Interviewer: The target is a putative L-fuculose phosphate aldolase from Streptomyces: MSGPRPSKEFPLHTAFYQRDAEARAVVHLHSRQATGASCLEPWSDKSALPPLTPYFVMRVGQTPLLPYAPPGDREQAERMRALPFPFRAALLQNHGPVVTGTSVRAAVETVVELEETAALLLALGSSAARLLTAEEARELARRYESPWGD

The starting nanobody, numbered sequentially like the target, is: QVQLQESGGGLVQPGGSLRLSCAASGFTVSTYLMGWFRQAPGKEREFVAASIPANDVTNYADSVKGRFTISTDNAKNTVYLQMNSLNSGDTAVYYCAASRSQIARPRNPERYDYWGQGTQVTVSS

Predicted structure:
Amino acid sequence: MSGPRPSKEFPLHTAFYQRDAEARAVVHLHSRQATGASCLEPWSDKSALPPLTPYFVMRVGQTPLLPYAPPGDREQAERMRALPFPFRAALLQNHGPVVTGTSVRAAVETVVELEETAALLLALGSSAARLLTAEEARELARRYESPWGD
Amino acid sequence: QVQLQESGGGLVQPGGSLRLSCAASGFTVSTYLMGWFRQAPGKEREFVAASIPANDVTNYADSVKGRFTISTDNAKNTVYLQMNSLNSGDTAVYYCAASRSQIARPRNPERYDYWGQGTQVTVSS
Repeated sequence: MSGPRPSKEFPLHTAFYQRDAEARAVVHLHSRQATGASCLEPWSDKSALPPLTPYFVMRVGQTPLLPYAPPGDREQAERMRALPFPFRAALLQNHGPVVTGTSVRAAVETVVELEETAALLLALGSSAARLLTAEEARELARRYESPWGD
Repeated sequence: QVQLQESGGGLVQPGGSLRLSCAASGFTVSTYLMGWFRQAPGKEREFVAASIPANDVTNYADSVKGRFTISTDNAKNTVYLQMNSLNSGDTAVYYCAASRSQIARPRNPERYDYWGQGTQVTVSS
């Protein structure tokens, strides 16, 4: 989907469209809880957030943390474009989420679920929480065609 | 009672390889966050590698990526650190650590609940 290029986040928007031929929208919001999570060490190299709920895996999928850069940085956008695994959402360190979808509605729903997952993570803190296993996450990702794994 | 026992340290020449083992008792490694840290004399303990086996997640310090591999043997309840292409900067006491929380941040040593006693790795020509 092409349209006007109105913001300083344009390089990240372009990078998402270059990665995903099905992408029709890119959304960046100042989501408080997701921004908070972006200030933390990522859970893994592929996802800042762990698979706490089936809805995170189904509706968002793995969500890489991009190291801090000033808004509009082309190098950050190129690093995101070049990541060798699938994702529809990323966290910008100290900044917040950027999300793609097949429509604006789908992208917004993804941002909402991302925010809810971040809120759960922050509320749990260092608690001994059970996560969905790799097998459980892969099954959900396959069934719902969400990005998880390689 | 939780216990972690490291083994496999020793003296090795630059470019050589060594495999460290961490035998765990009192818990199941596949349900924990397992980590390897190291400390050289006069330096702070630093992160080396971590695994969340139930999620197939591994994390590595930049200084060891491509050279070190963390793995688990669930039947033996043991975690390994395969160290290849060793250099003098790898000389340190290596510690195995475990966290009850799979959402713990693997690079922060304060997030680990249990620690082994360490095994010395010395790389010298």

Designer: All the structures and binding outcomes here are computed predictions, not measurements.

Interviewer: What does the first trial, binder Gln102 to Trp in CDR3, do?

Designer: It is predicted to be very damaging. Trp adds packing against target Ala129 and Arg130 but loses Gln's hydrogen bond to the Leu131 backbone. The ring may be too bulky here.

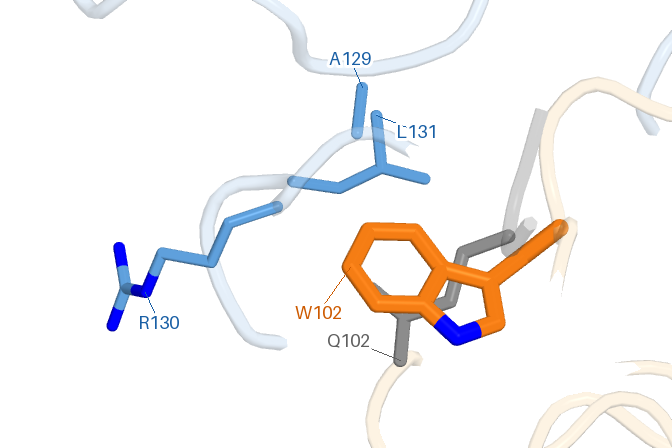
Gln102 to Trp, with the old side chain gray, the new one orange, and target Ala129, Arg130 and Leu131 blue. Dashes in these pictures mark polar contacts in a single prediction; only those that persist from model to model count as bonds in the text.

Interviewer: And Pro106 to Arg, also in CDR3?

Designer: It is predicted to be neutral and is not kept. Packing against target Glu41 gives way to contact with Trp43 and hydrogen bonds to the Pro42 and Trp43 backbones. Losses elsewhere in CDR3 may offset these.

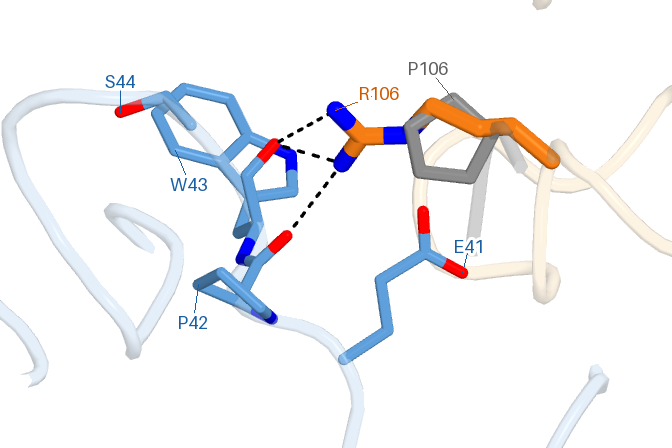
Pro106 to Arg, beside target Glu41, Pro42 and Trp43.

Interviewer: What about Ser101 to Gln with Arg107 to Asn?

Designer: Predicted binding is weaker. Gln101 lies against target Ser126 through Ala128, but Asn107 lacks Arg's salt bridge and backbone hydrogen bond to target Glu41. Either replacement could be responsible.

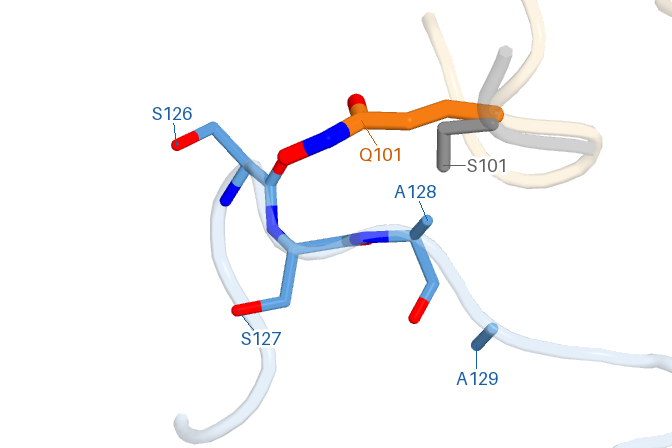
Ser101 to Gln, beside target Ser126 through Ala129.

Interviewer: How does Ala54 to Gly fare in CDR2?

Designer: It is predicted to be tolerated, and the baseline stays. The hydrogen bond with target Ala134 survives, presumably because a link between backbones needs no side chain.

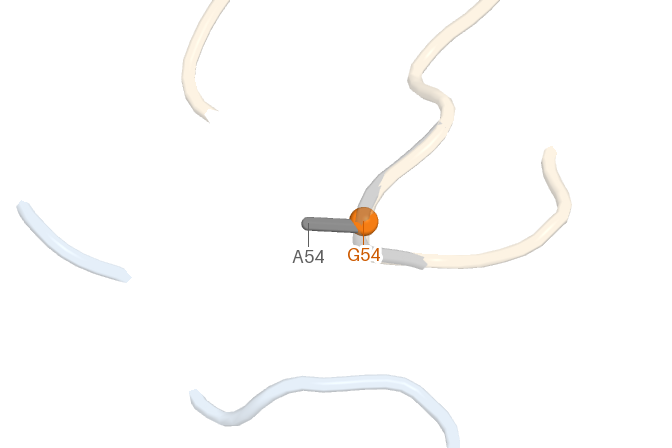
Ala54 to Gly, with no target residue near enough to draw.

Interviewer: And Pro106 to His?

Designer: This is a predicted gain and becomes the baseline. Pro only rests against target Glu41, whereas His also hydrogen-bonds to it through both backbone and side chain. Proline has no donor for such bonds, which probably explains the difference. Binder Gln102 loses its bond to target Leu131, so that bond appears dispensable.

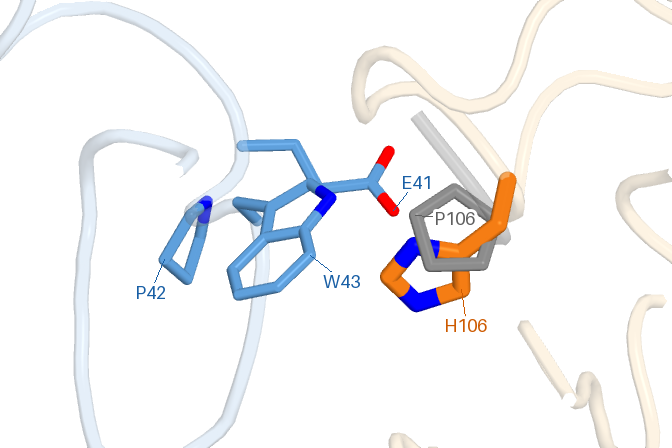
Pro106 to His, beside target Glu41, Pro42 and Trp43.

Interviewer: What happens with Ile103 to Gln in CDR3?

Designer: Predicted binding is about unchanged, so it is not kept. Ile touches target Leu121 and Leu124, while Gln touches Pro50 and Leu121 and hydrogen-bonds to the Gly125 and Ser127 backbones. Those bonds may just repay the cost of burying a polar group.

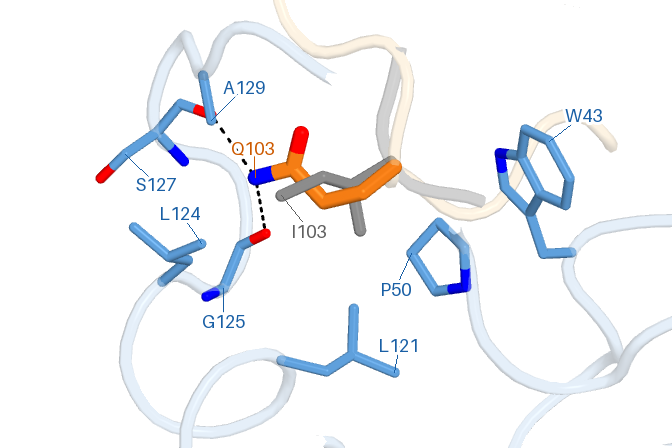
Ile103 to Gln, among target Pro50, Leu121, Leu124, Gly125 and Ser127.

Interviewer: And Ile103 to Gln together with Arg105 to Gln?

Designer: The pair is predicted to be advantageous and becomes the baseline. Gln103 bonds as before. Gln105 lies against target Leu40 and Glu41 without Arg's bond to the Glu41 backbone, and binder Asn59 gains a bond to the target Trp43 backbone. Since Gln103 alone is neutral, Gln105 seems to matter, by itself or through the pairing.

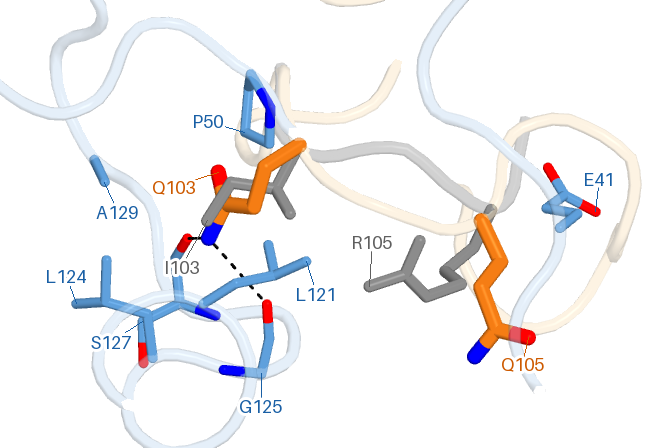
Ile103 to Gln and Arg105 to Gln, with target Glu41, Leu121, Gly125 and Ser127.

Interviewer: What comes of Asp56 to Ser, Gln102 to Arg and Arg111 to Ala?

Designer: A large predicted loss. Arg102 keeps Gln's contacts, but Ser56 gives up the salt bridge to target Arg138, and Ala111 the hydrogen bond to target Ser126. Both are plausible causes, though this trial cannot separate the replacements.

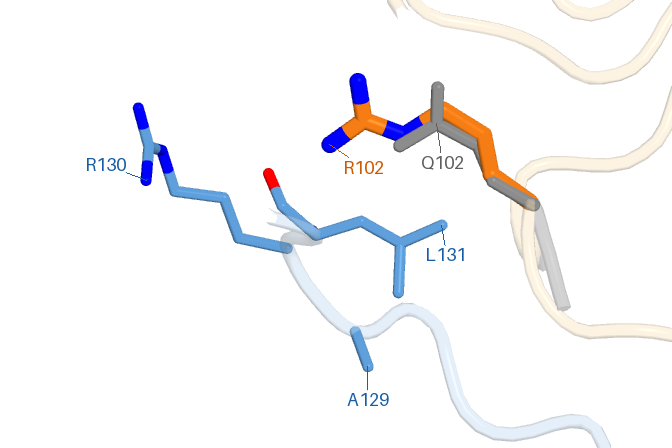
Gln102 to Arg, beside target Ala129, Arg130 and Leu131.

Interviewer: How about Val57 to Ile with Arg111 to Ser?

Designer: They are predicted to destabilize the complex greatly. In CDR2, Ile57 touches target Trp43 and Ser44 just as Val does, while Ser111 loses the bond to target Ser126. That suggests Arg's reach matters, although Ile's extra bulk may also cost something.

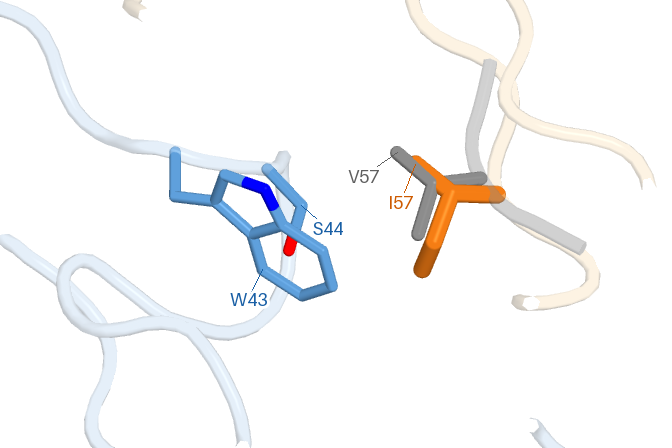
Val57 to Ile, beside target Trp43 and Ser44.

Interviewer: And Val57 to Ser with Gln105 to Arg?

Designer: Predicted binding is much weaker. Ser57 keeps contact with target Trp43 but loses Ser44. Arg105 regains its bond to the target Glu41 backbone, while binder Asn59 loses its bond to Trp43. A small polar residue may cover the tryptophan poorly, but the reversion could also contribute.

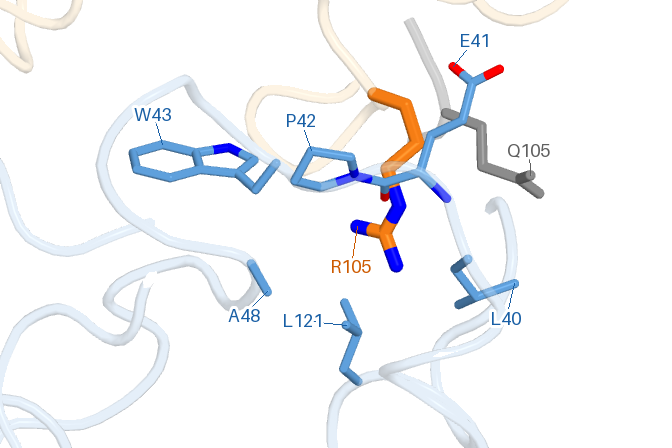
Gln105 to Arg, near target Leu40, Glu41 and Trp43.

Interviewer: What does Val57 to Tyr do alone?

Designer: It is predicted to be deleterious. Tyr leaves target Ser44 and reaches Pro51 and Leu132 through Ala134. However, binder Ile52 and Asn55 come off target Trp43, and binder Ala54 loses its bond to target Ala134. The ring seems to make its contacts by displacing its neighbours.

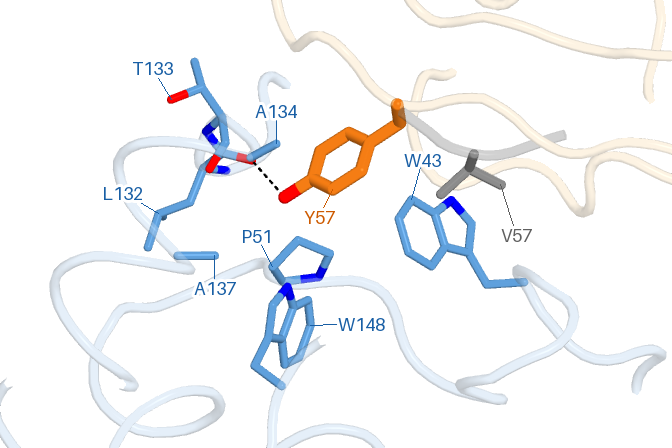
Val57 to Tyr, among target Trp43, Pro51 and Leu132 through Ala134.

Interviewer: What about Asp56 to Glu, Arg107 to Ser and Asn108 to Glu?

Designer: Together they are predicted to be beneficial, and all enter the baseline. Glu56 preserves the contact with target Ala134 and the salt bridge to Arg138. Ser107 keeps the backbone bond to target Glu41 and trades Arg's packing for a side-chain hydrogen bond. Position 108 goes from grazing Glu41 to no lasting contact. Glu56's longer reach or Ser107's hydroxyl may help, but neither is tested alone.

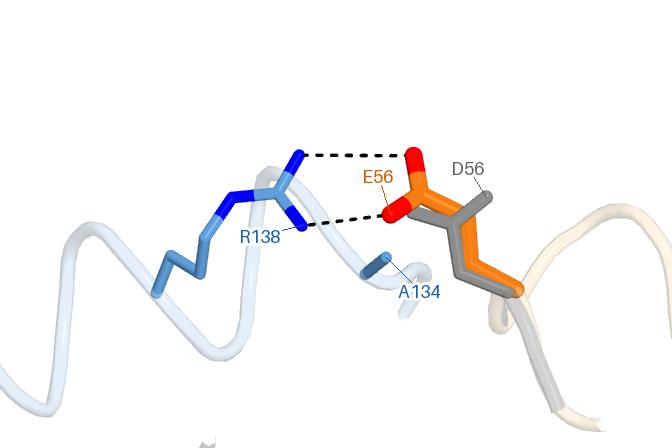
Asp56 to Glu, beside target Ala134 and Arg138.

Interviewer: And Glu56 to Tyr, Asn59 to Lys and Ser101 to Arg?

Designer: The predicted loss is large. The old residues engage target Arg138, Trp43, Ser126 and Ser127, but the variant cannot be placed reliably, so there are no new contacts to explain the result.

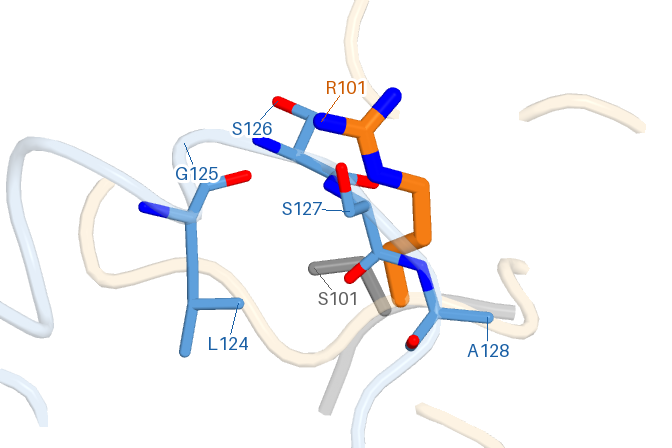
Ser101 to Arg, laid onto the earlier design's pose beside target Leu124 through Ala128.

Interviewer: How do Asn59 to Trp and Gln103 to Pro fare?

Designer: They are predicted to be highly damaging. Trp59 retains the bond to target Trp43 and adds packing there, while binder Ile52 loses its own. Pro103 still touches target Leu121 but cannot donate Gln's hydrogen bonds to Gly125 and Ser127. Crowding, lost bonds or both may be responsible.

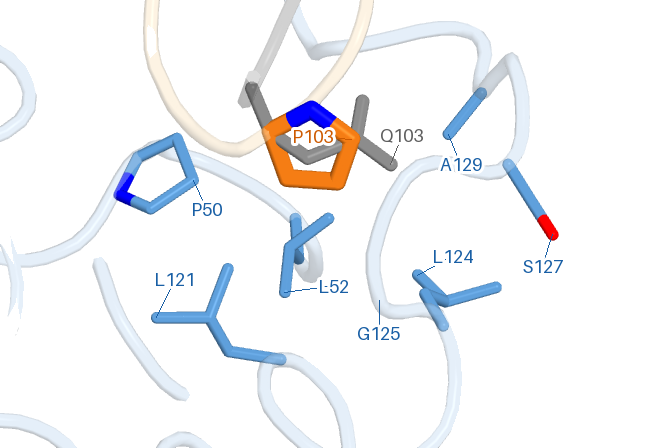
Gln103 to Pro, among target Leu121, Gly125 and Ser127.

Interviewer: What of Ser101 to Gly with Ser107 to Asp?

Designer: Predicted binding is far weaker, and no trustworthy arrangement emerges to show why. From chemistry alone, Gly lacks the hydroxyl that bonds to target Ser126 and Ser127, and Asp might repel target Glu41, which Ser107 bonds to.

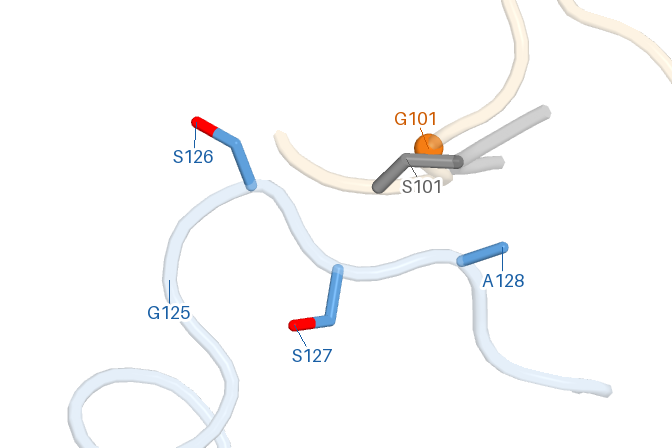
Ser101 to Gly, beside target Gly125 through Ala128.

Interviewer: And Asn55 to Ile, Ser101 to Asn and Gln103 to Ile?

Designer: This set is predicted to be strongly deleterious. Asn101 keeps Ser's hydrogen bonds, but the isoleucines trade bonds to the target Leu132, Gly125 and Ser127 backbones for nonpolar contacts. Binder Gln105 and His106 also lose bonds to target Glu41, and binder Glu108 comes close to that like charge. The added packing apparently cannot compensate.

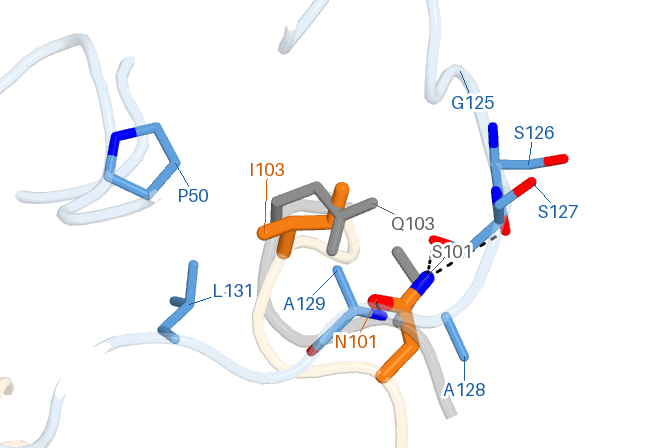
Gln103 to Ile and Ser101 to Asn, with target Pro50, Gly125 through Ala129, and Leu131.

Interviewer: Which design is best overall?

Designer: The one combining Asp56 to Glu, Ile103 to Gln, Arg105 to Gln, Pro106 to His, Arg107 to Ser and Asn108 to Glu. Its predicted binding is much stronger than the starting nanobody's, and its interface is modelled with confidence.

Its sequence is: QVQLQESGGGLVQPGGSLRLSCAASGFTVSTYLMGWFRQAPGKEREFVAASIPANEVTNYADSVKGRFTISTDNAKNTVYLQMNSLNSGDTAVYYCAASRSQQAQHSEPERYDYWGQGTQVTVSS

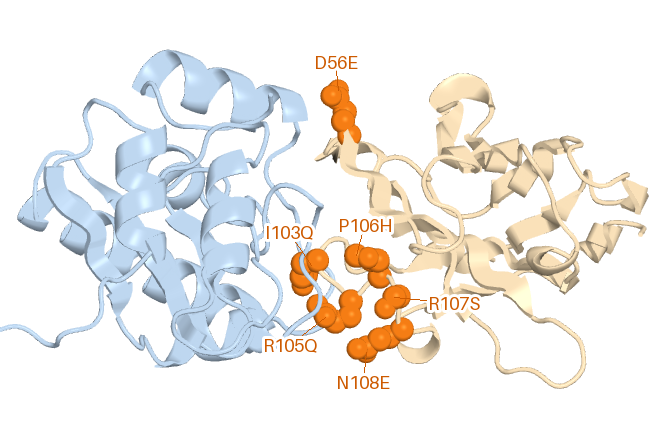
The final complex, with the target pale blue, the binder pale orange and the changed side chains as orange spheres.

Interviewer: So what does this target want from a binder?

Designer: The predictions favor a polar CDR3 that hydrogen-bonds to the target's loops. Binder Gln105, His106 and Ser107 supply donors around target Glu41, while binder Ser101, Gln103 and the long Arg111 engage target Gly125 through Ser127. Binder Gln102 bridges target Trp43 and Leu131.

In CDR2, they favor moderately sized side chains, Ile52, Asn55, Val57 and Asn59, around target Trp43, with an acid at binder position 56 facing target Arg138.

They disfavor large aromatic rings at binder positions 57 and 102, even when these add contacts. Less certainly, because the evidence comes from combined replacements, they also disfavor shortening Arg111, removing the acid at 56, or placing Pro at 103 or Asp at 107.